# Side-chain substitutions in a minibinder against a peptidase domain

The target was a peptidase S24/S26A/S26B/S26C domain-containing protein from the Microgenomates group, possibly one domain of a longer chain.

Target sequence: MVSFNIFNFFPLQKFRIEENSMSPFLKPGDTVLISRFGKIKIGDVVVFEVNDKHYVKRIEKIKGDKYFLTGDNKKESIDSRRFGWIEKKDIIGKVIANF

Starting minibinder, 94 residues: SEEERIRREVIKILKELRKKAKKAKSPKELKKVLEEMDNLLKKYNDYVDADILKEAVKVQIDIAKRRDELNGGKPVFSKEDYAKMYALLAILSQ

Backbone model:
Amino acid sequence: MVSFNIFNFFPLQKFRIEENSMSPFLKPGDTVLISRFGKIKIGDVVVFEVNDKHYVKRIEKIKGDKYFLTGDNKKESIDSRRFGWIEKKDIIGKVIANF
Amino acid sequence: SEEERIRREVIKILKELRKKAKKAKSPKELKKVLEEMDNLLKKYNDYVDADILKEAVKVQIDIAKRRDELNGGKPVFSKEDYAKMYALLAILSQ
């Protein structure tokens, strides 16, 4: 059943970056605009959700519908090198702009 | 190319959904337009680019405007709601 609230269906979302794992590309306080739609490719930056929290990482590898994610700030990032591959269902969207 | 042709067809369908939104006579009809758009974007996910997203935001603006019109002079959506949608449209047009 599709939601009646058009903002829940809105194809784009804004997120404020609170972590340093994507430095220098994204720094705490930056805002990203993500798209819920579009093909995800190696090199894309995505927002994903785990336990109702949002994280941002870069797609390093793709295998079927699974994604290996790393932070650009390798030394300060806890990512797929620790927790393994992420499924497509957990990805909220891909970053198409940042401010 | 074949991708460009498909993208043009998706945009054409989105423009048709804009017309349906503007003619809708009830919130139920607007909900159906929203559902048709969601299904379209899911079906053609691999082709969705900035131009398609821009047209999709225009559909949502039309839905919001028509929903307000159908609400008898008592807007459902705030000035902030519209500002957000128009800001997204501006970003996608860069």

The site was largely hydrophobic. Target F4, I6, F7, F9 and F10 lay in and around a short helix near the N-terminus, L12, L33 and F99 on strands, and F37 and G38 in a loop. Binder helix 2 ran from target F4 to that loop, helix 3 met target F10 and L12, and helix 4 reached across to the strands.

All structures and effects on binding described here were computed, and none was tested by experiment. Each design was compared with the parent, meaning the best design up to that point. Substitutions always refer to the binder.

## P27E + K84F + L88T

The modelled interface improved with P27E + K84F + L88T. In helix 4, K84 had lacked a steady partner, whereas F84 packed against target F7, F10, K14 and L33. The smaller T88 kept target L12 and L33 but gave up F10. In helix 2, E27 lay against target F4, which proline had only grazed, and binder Q60 gained a hydrogen bond to the target I6 backbone. An aromatic ring plausibly suited this hydrophobic patch better than lysine, although no substitution was tested alone. All three were carried forward.

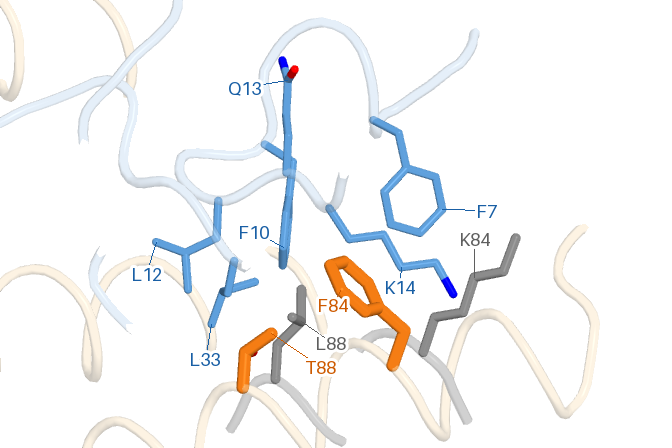
L88T and K84F near target F7, F10, L12, K14 and L33, with old side chains in gray, new ones in orange and target residues in blue. Dashes in these pictures mark polar contacts in a single prediction; only those that persist from model to model count as bonds in the text.

## L41F

L41F, in helix 2, was predicted to destabilize the complex. Phenylalanine kept leucine's contact with target F37 and also reached P11, but binder N45 stopped packing against target G38. The larger ring may have disturbed the fit along that loop, and the parent kept L41.

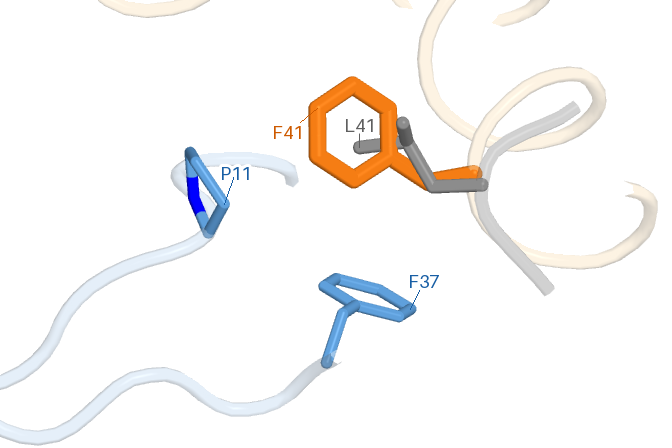
L41F beside target P11 and F37.

## D38H + D46E + A56M

With D38H + D46E + A56M, the modelled interface deteriorated sharply. D38 had packed against target F9 and formed a salt bridge with R36; histidine exchanged both for contact with target F37. E46 found no steady partner. M56 reached target P11 and L12, while its helix 3 neighbours V57 and Q60 lost target F10 and the backbone hydrogen bond, respectively. The missing charge pair or the added bulk could have been responsible, and the set was dropped.

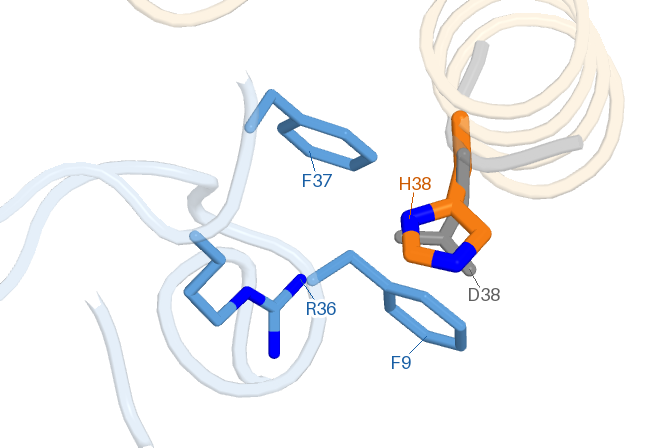
D38H with target F9, R36 and F37.

## N45D

N45D was expected to reduce affinity. This helix 2 position still hydrogen-bonded to the target G38 backbone and gained a salt bridge with target K88, but no longer packed against G38. Farther away, the Q60 hydrogen bond disappeared and binder M85 left target F7. An exposed salt bridge often contributes little because water competes for both charges, which may explain why it did not compensate. N45 stayed.

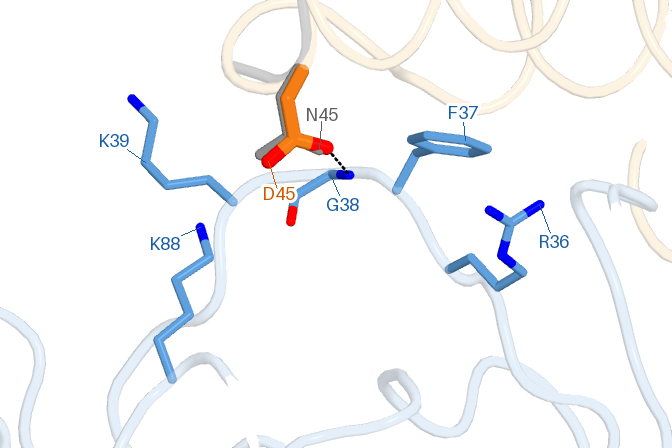
N45D near target G38, K39 and K88.

## L34A + R67V

L34A + R67V was predicted to stabilize the complex. In helix 2, L34 had touched target F4, I6 and F9, while alanine kept only F9. In helix 3, V67 met target V2 where arginine had met F4. Binder I63 gained target I6 and T88 gained F10, although F84 lost F7. Smaller side chains may have let the target's N-terminal segment settle more comfortably, but their separate effects were unknown. This design became the parent.

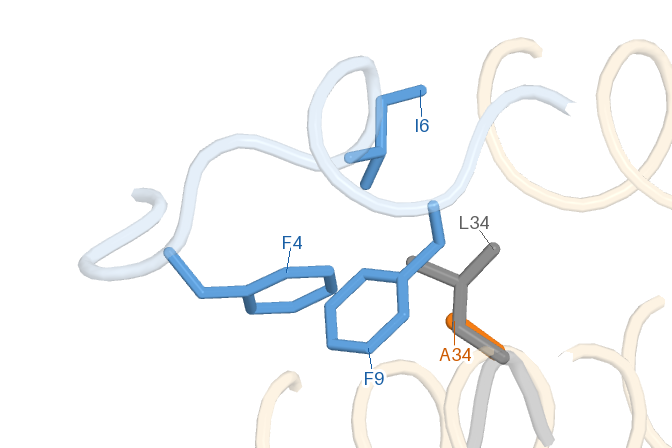
L34A facing target F4, I6 and F9.

## E35D + D38E + T88V

The modelled interface deteriorated after E35D + D38E + T88V. The shortened D35 all but lost target F9, and E38 kept the salt bridge with target R36 but also left F9. V88 had the same partners as threonine, and the Q60 hydrogen bond was lost. Acidic residues can pack through their methylene groups, so swaps that preserved charge may still have uncovered the target's ring. None was kept.

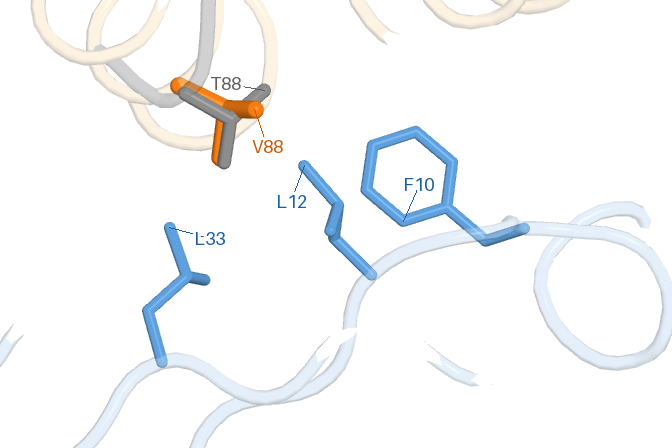
T88V against target F10, L12 and L33.

## M85Q

M85Q, in helix 4, was expected to lower affinity. Methionine had packed against target F7 and F10, but glutamine held only F10. Binder V57 and F84 both lost that ring, and Q60 lost its hydrogen bond. A polar amide probably suited these aromatic neighbours less well than methionine's flexible, nonpolar chain, so M85 remained.

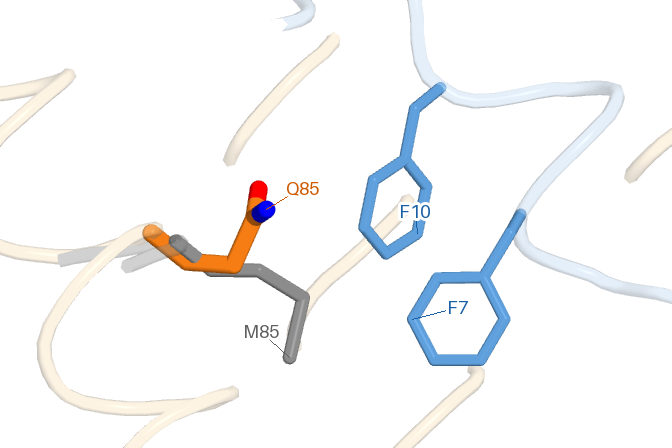
M85Q beside target F7 and F10.

## A56V

On its own, A56V was predicted to destabilize the complex severely. Alanine had scarcely reached target P11, and valine packed against both P11 and L12. Along the same helix, however, binder L53 lost target L12, V57 lost F10 and Q60 lost its hydrogen bond. The branched side chain seemed to act as a wedge, making contacts at its neighbours' expense. Alanine was retained.

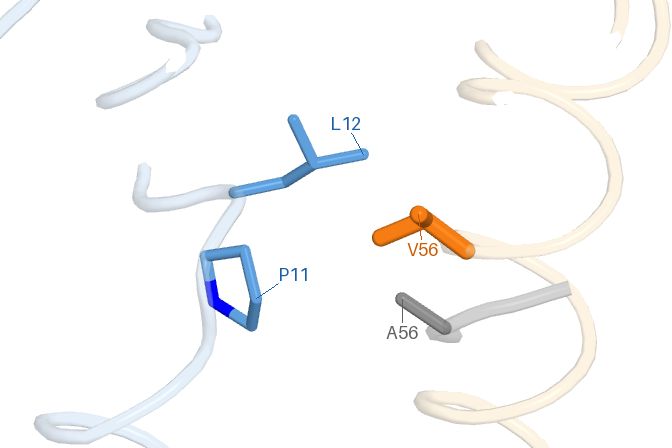
A56V next to target P11 and L12.

## L53V + V67F

A large drop in affinity was predicted for L53V + V67F, both in helix 3. V53 still touched target L12, and F67 moved the contact from target V2 to F4. Binder E27 lost a hydrogen bond to target S3, M85 lost F7 and T88 lost F10. Shorter reach at one end of the helix or extra bulk at the other might have shifted the binder. The parent was unchanged.

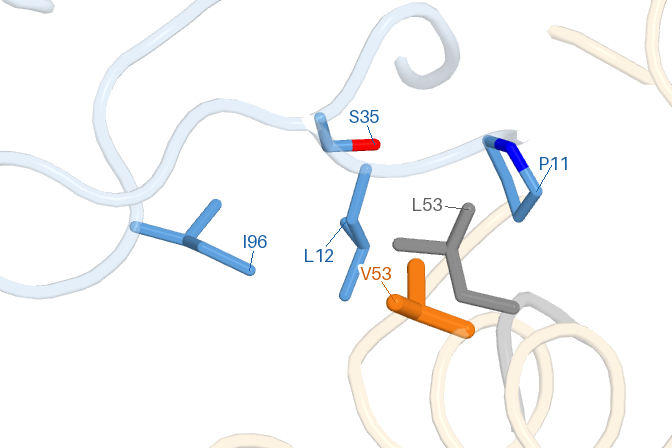
L53V among target P11, L12, S35 and I96.

## L30F + A56R + I63K

L30F + A56R + I63K made the modelled interface deteriorate markedly. F30 gained packing against target F4, and R56 lay on target P11 and hydrogen-bonded to the F9 backbone. K63, however, abandoned isoleucine's contact with target I6. Binder K31 lost target F4, and F77 and M85 lost F7, though F84 regained it. Crowding at position 56 and a charge near hydrophobic I6 were both plausible causes, and the design was discarded.

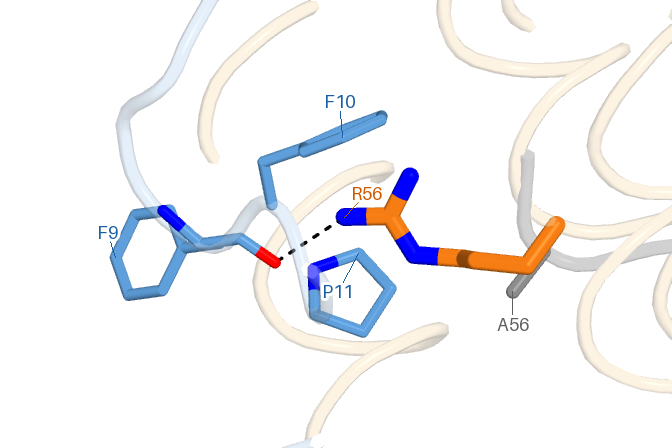
A56R with target F9, F10 and P11.

## L92W

L92W, near the end of helix 4, was expected to reduce affinity greatly. Tryptophan kept target L12 and added I96, and helix 3 gained contacts with target P11 and L12. Yet binder M85 lost target F7 and T88 lost F10. The bulky indole may have tilted helix 4 away from those rings. L92 stayed in place.

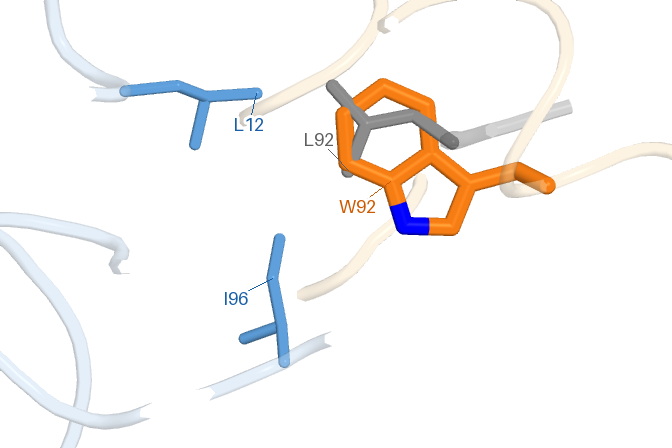
L92W against target L12 and I96.

## N45R + M85Q + L92S

The complex was predicted to be strongly destabilized by N45R + M85Q + L92S. R45 left target G38, instead bonding to the R36 backbone and packing against F37. Neither Q85 nor S92 kept a steady contact, removing helix 4 packing on target F7, F10 and L12. M85Q had already been unfavourable alone, and the other substitutions probably added to the cost. None was carried forward.

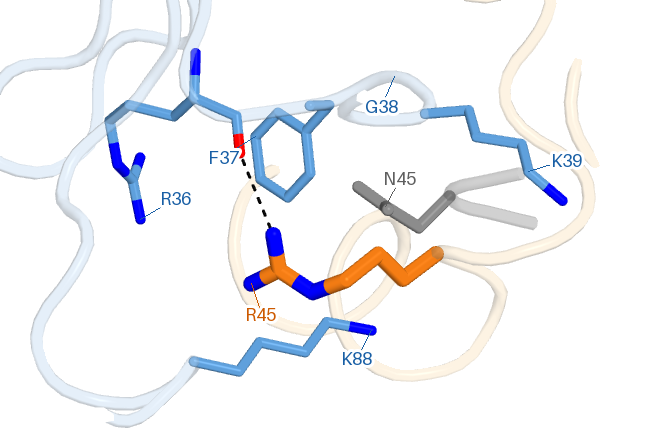
N45R along target R36, F37, G38 and K39.

## L41A + F84R

L41A + F84R was expected to cut affinity drastically, and modelling found no reliable bound arrangement, so new contacts could not be assigned. In the parent, L41 had packed against target F37, and F84 against target F10, K14 and L33. Removing hydrophobic support from two parts of the site at once was a likely explanation. The parent kept both residues.

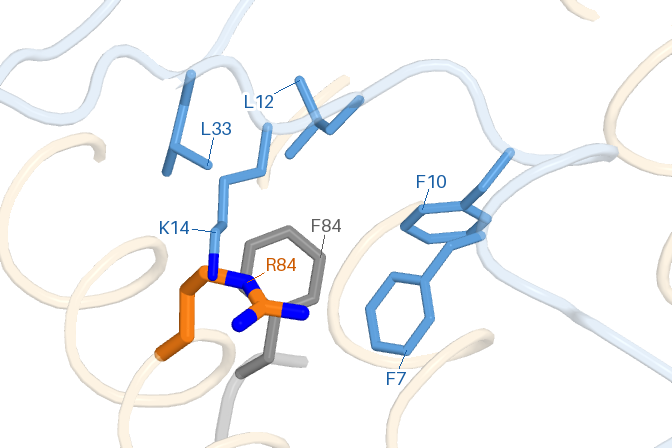
F84R with target F7, F10, L12, K14 and L33.

## E27K + A34V + L41F

The modelled interface deteriorated substantially with E27K + A34V + L41F. E27 had packed against target V2 and F4 and accepted hydrogen bonds at S3 and F4. Lysine, whose amine is a donor, made no steady contact. V34 added target F10 and F41 added P11, but binder K31 lost target F4, while E35 and D38 lost F9. Helix 2 appeared to have shifted, though blame could not be apportioned. The set was rejected.

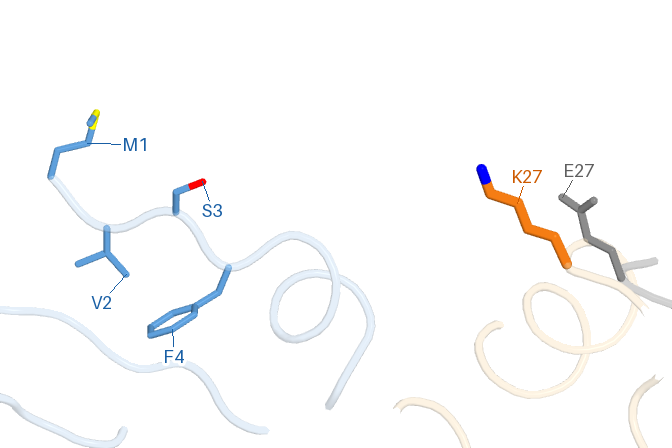
E27K near target M1, V2, S3 and F4.

## Q60S

Q60S, in helix 3, was expected to enhance affinity. Serine gave up glutamine's hydrogen bond to the target I6 backbone and packed against I6 and F10. Binder A34 gained target F4, M37 gained F9 and A56 gained P11, while E27 lost its bond to S3. The shorter side chain probably allowed a closer approach. Although several unfavourable designs had lost the Q60 hydrogen bond, the bond itself was evidently dispensable. This design became the parent.

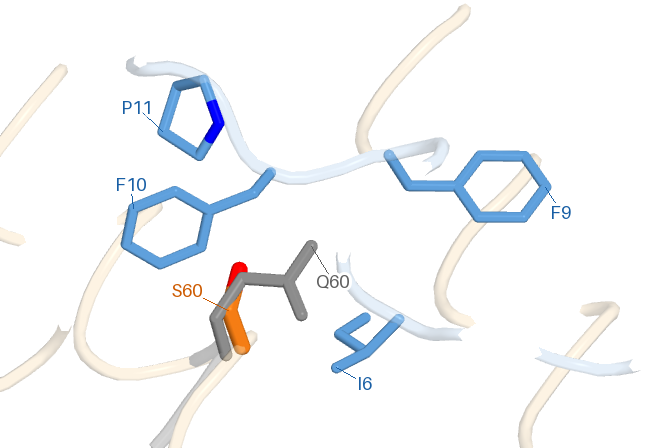
Q60S among target I6, F9, F10 and P11.

## F77L + D81M

F77L + D81M left predicted affinity essentially unchanged. In the loop before helix 4, L77 kept target I6 but lost F7, while M81 packed against F7 as aspartate had. This edge may have been tolerant, or the two effects may have cancelled. Neither was adopted.

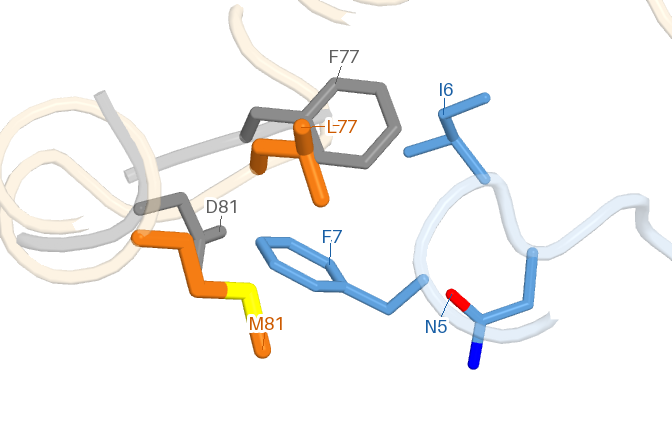
F77L and D81M beside target N5, I6 and F7.

## D81G

The modelled interface neither improved nor deteriorated appreciably with D81G. Glycine hardly touched target F7, and binder F77 lost that ring too. These contacts apparently mattered little, consistent with the preceding design. The parent retained D81.

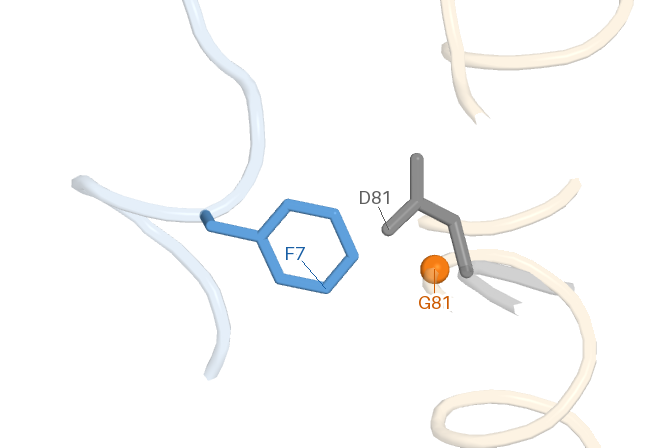
D81G beside target F7.

## K42E + V48I + A56V

K42E + V48I + A56V was predicted to destabilize the complex heavily. E42 removed a positive charge close to target R36 but formed no salt bridge, and the loop residue I48 added target G38 to its F37 contact. V56 stayed on target P11, while binder L53 again lost target L12 and M37 lost F9. Given its effect alone, A56V was the likeliest cause and could have masked any benefit from the others. All were dropped.

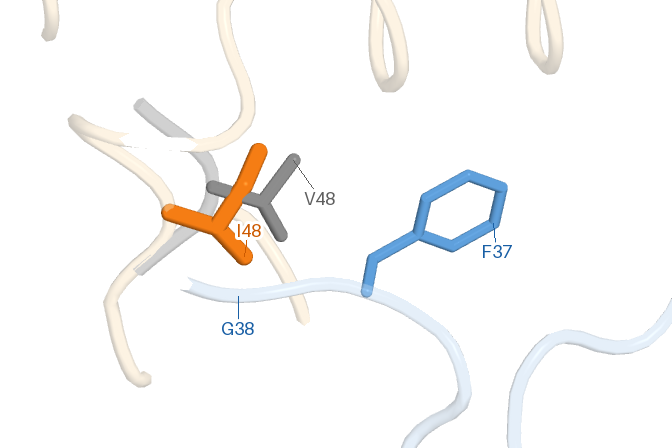
V48I against target F37 and G38.

## A34W + M85I + T88V

A34W + M85I + T88V was expected to reduce affinity steeply. W34 kept target F9 but traded F4 for N8, and binder E35, M37 and D38 all lost F9. I85 exchanged target F7 for I6, while V88 kept threonine's partners. Tryptophan may have pushed F9 away from helix 2, although its effect was not isolated. The parent stood.

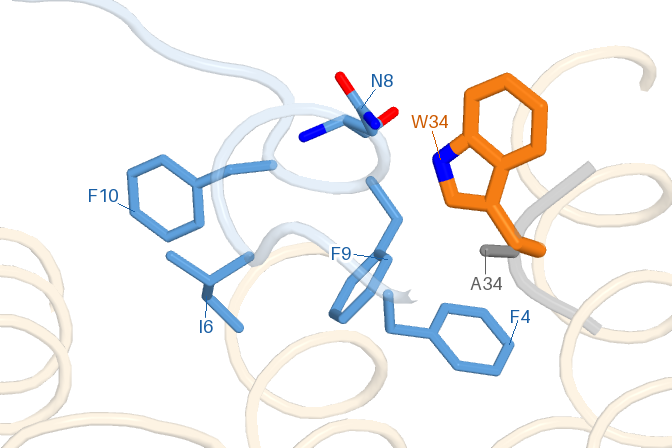
A34W among target F4, I6, N8, F9 and F10.

## The resulting binder

The best design combined P27E + L34A + Q60S + R67V + K84F + L88T. Its modelled interface was confidently predicted and greatly improved over the start.

Final sequence: SEEERIRREVIKILKELRKKAKKAKSEKELKKVAEEMDNLLKKYNDYVDADILKEAVKVSIDIAKRVDELNGGKPVFSKEDYAFMYATLAILSQ

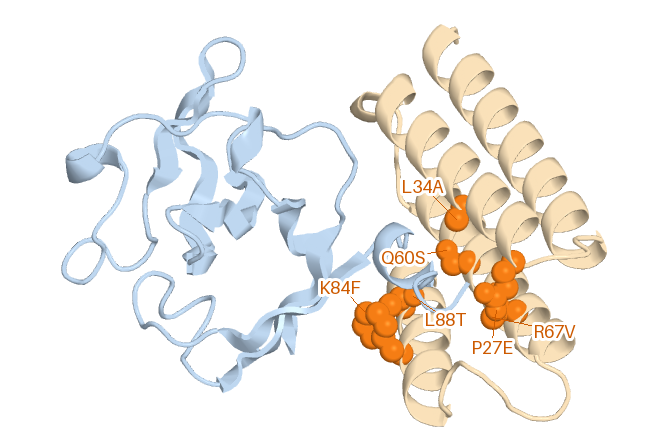
The whole final complex, with the target in pale blue, the binder in pale orange and side chains that differ from the start as orange spheres.

## What this target wants from a binder

The predictions favoured hydrophobic coverage from helix 4. Binder F84 spanned target F7, F10, K14 and L33, supported by the flexible M85, the compact T88, and I91 and L92 over the strands. Glutamine at 85 and tryptophan at 92 were each unfavourable alone, whereas position 81 was tolerant.

Opposite the target's N-terminal segment, the models favoured small side chains: A56, S60 and, with less direct evidence, A34. These appeared to let binder L53, V57, I63 and V67 pack against target L12, F10, I6 and F4. Every design that enlarged position 56, or restored bulk at 34, fared much worse.

Along helix 2, the preferred arrangement placed binder E35, M37 and D38 against target F9, with D38 also pairing with R36. A medium-sized aliphatic L41 met target F37, and a neutral N45 bonded to the G38 backbone.

Overall, the predictions argued against putting polar groups in place of hydrophobic packing, and against adding bulk that gained a local contact while displacing its neighbours.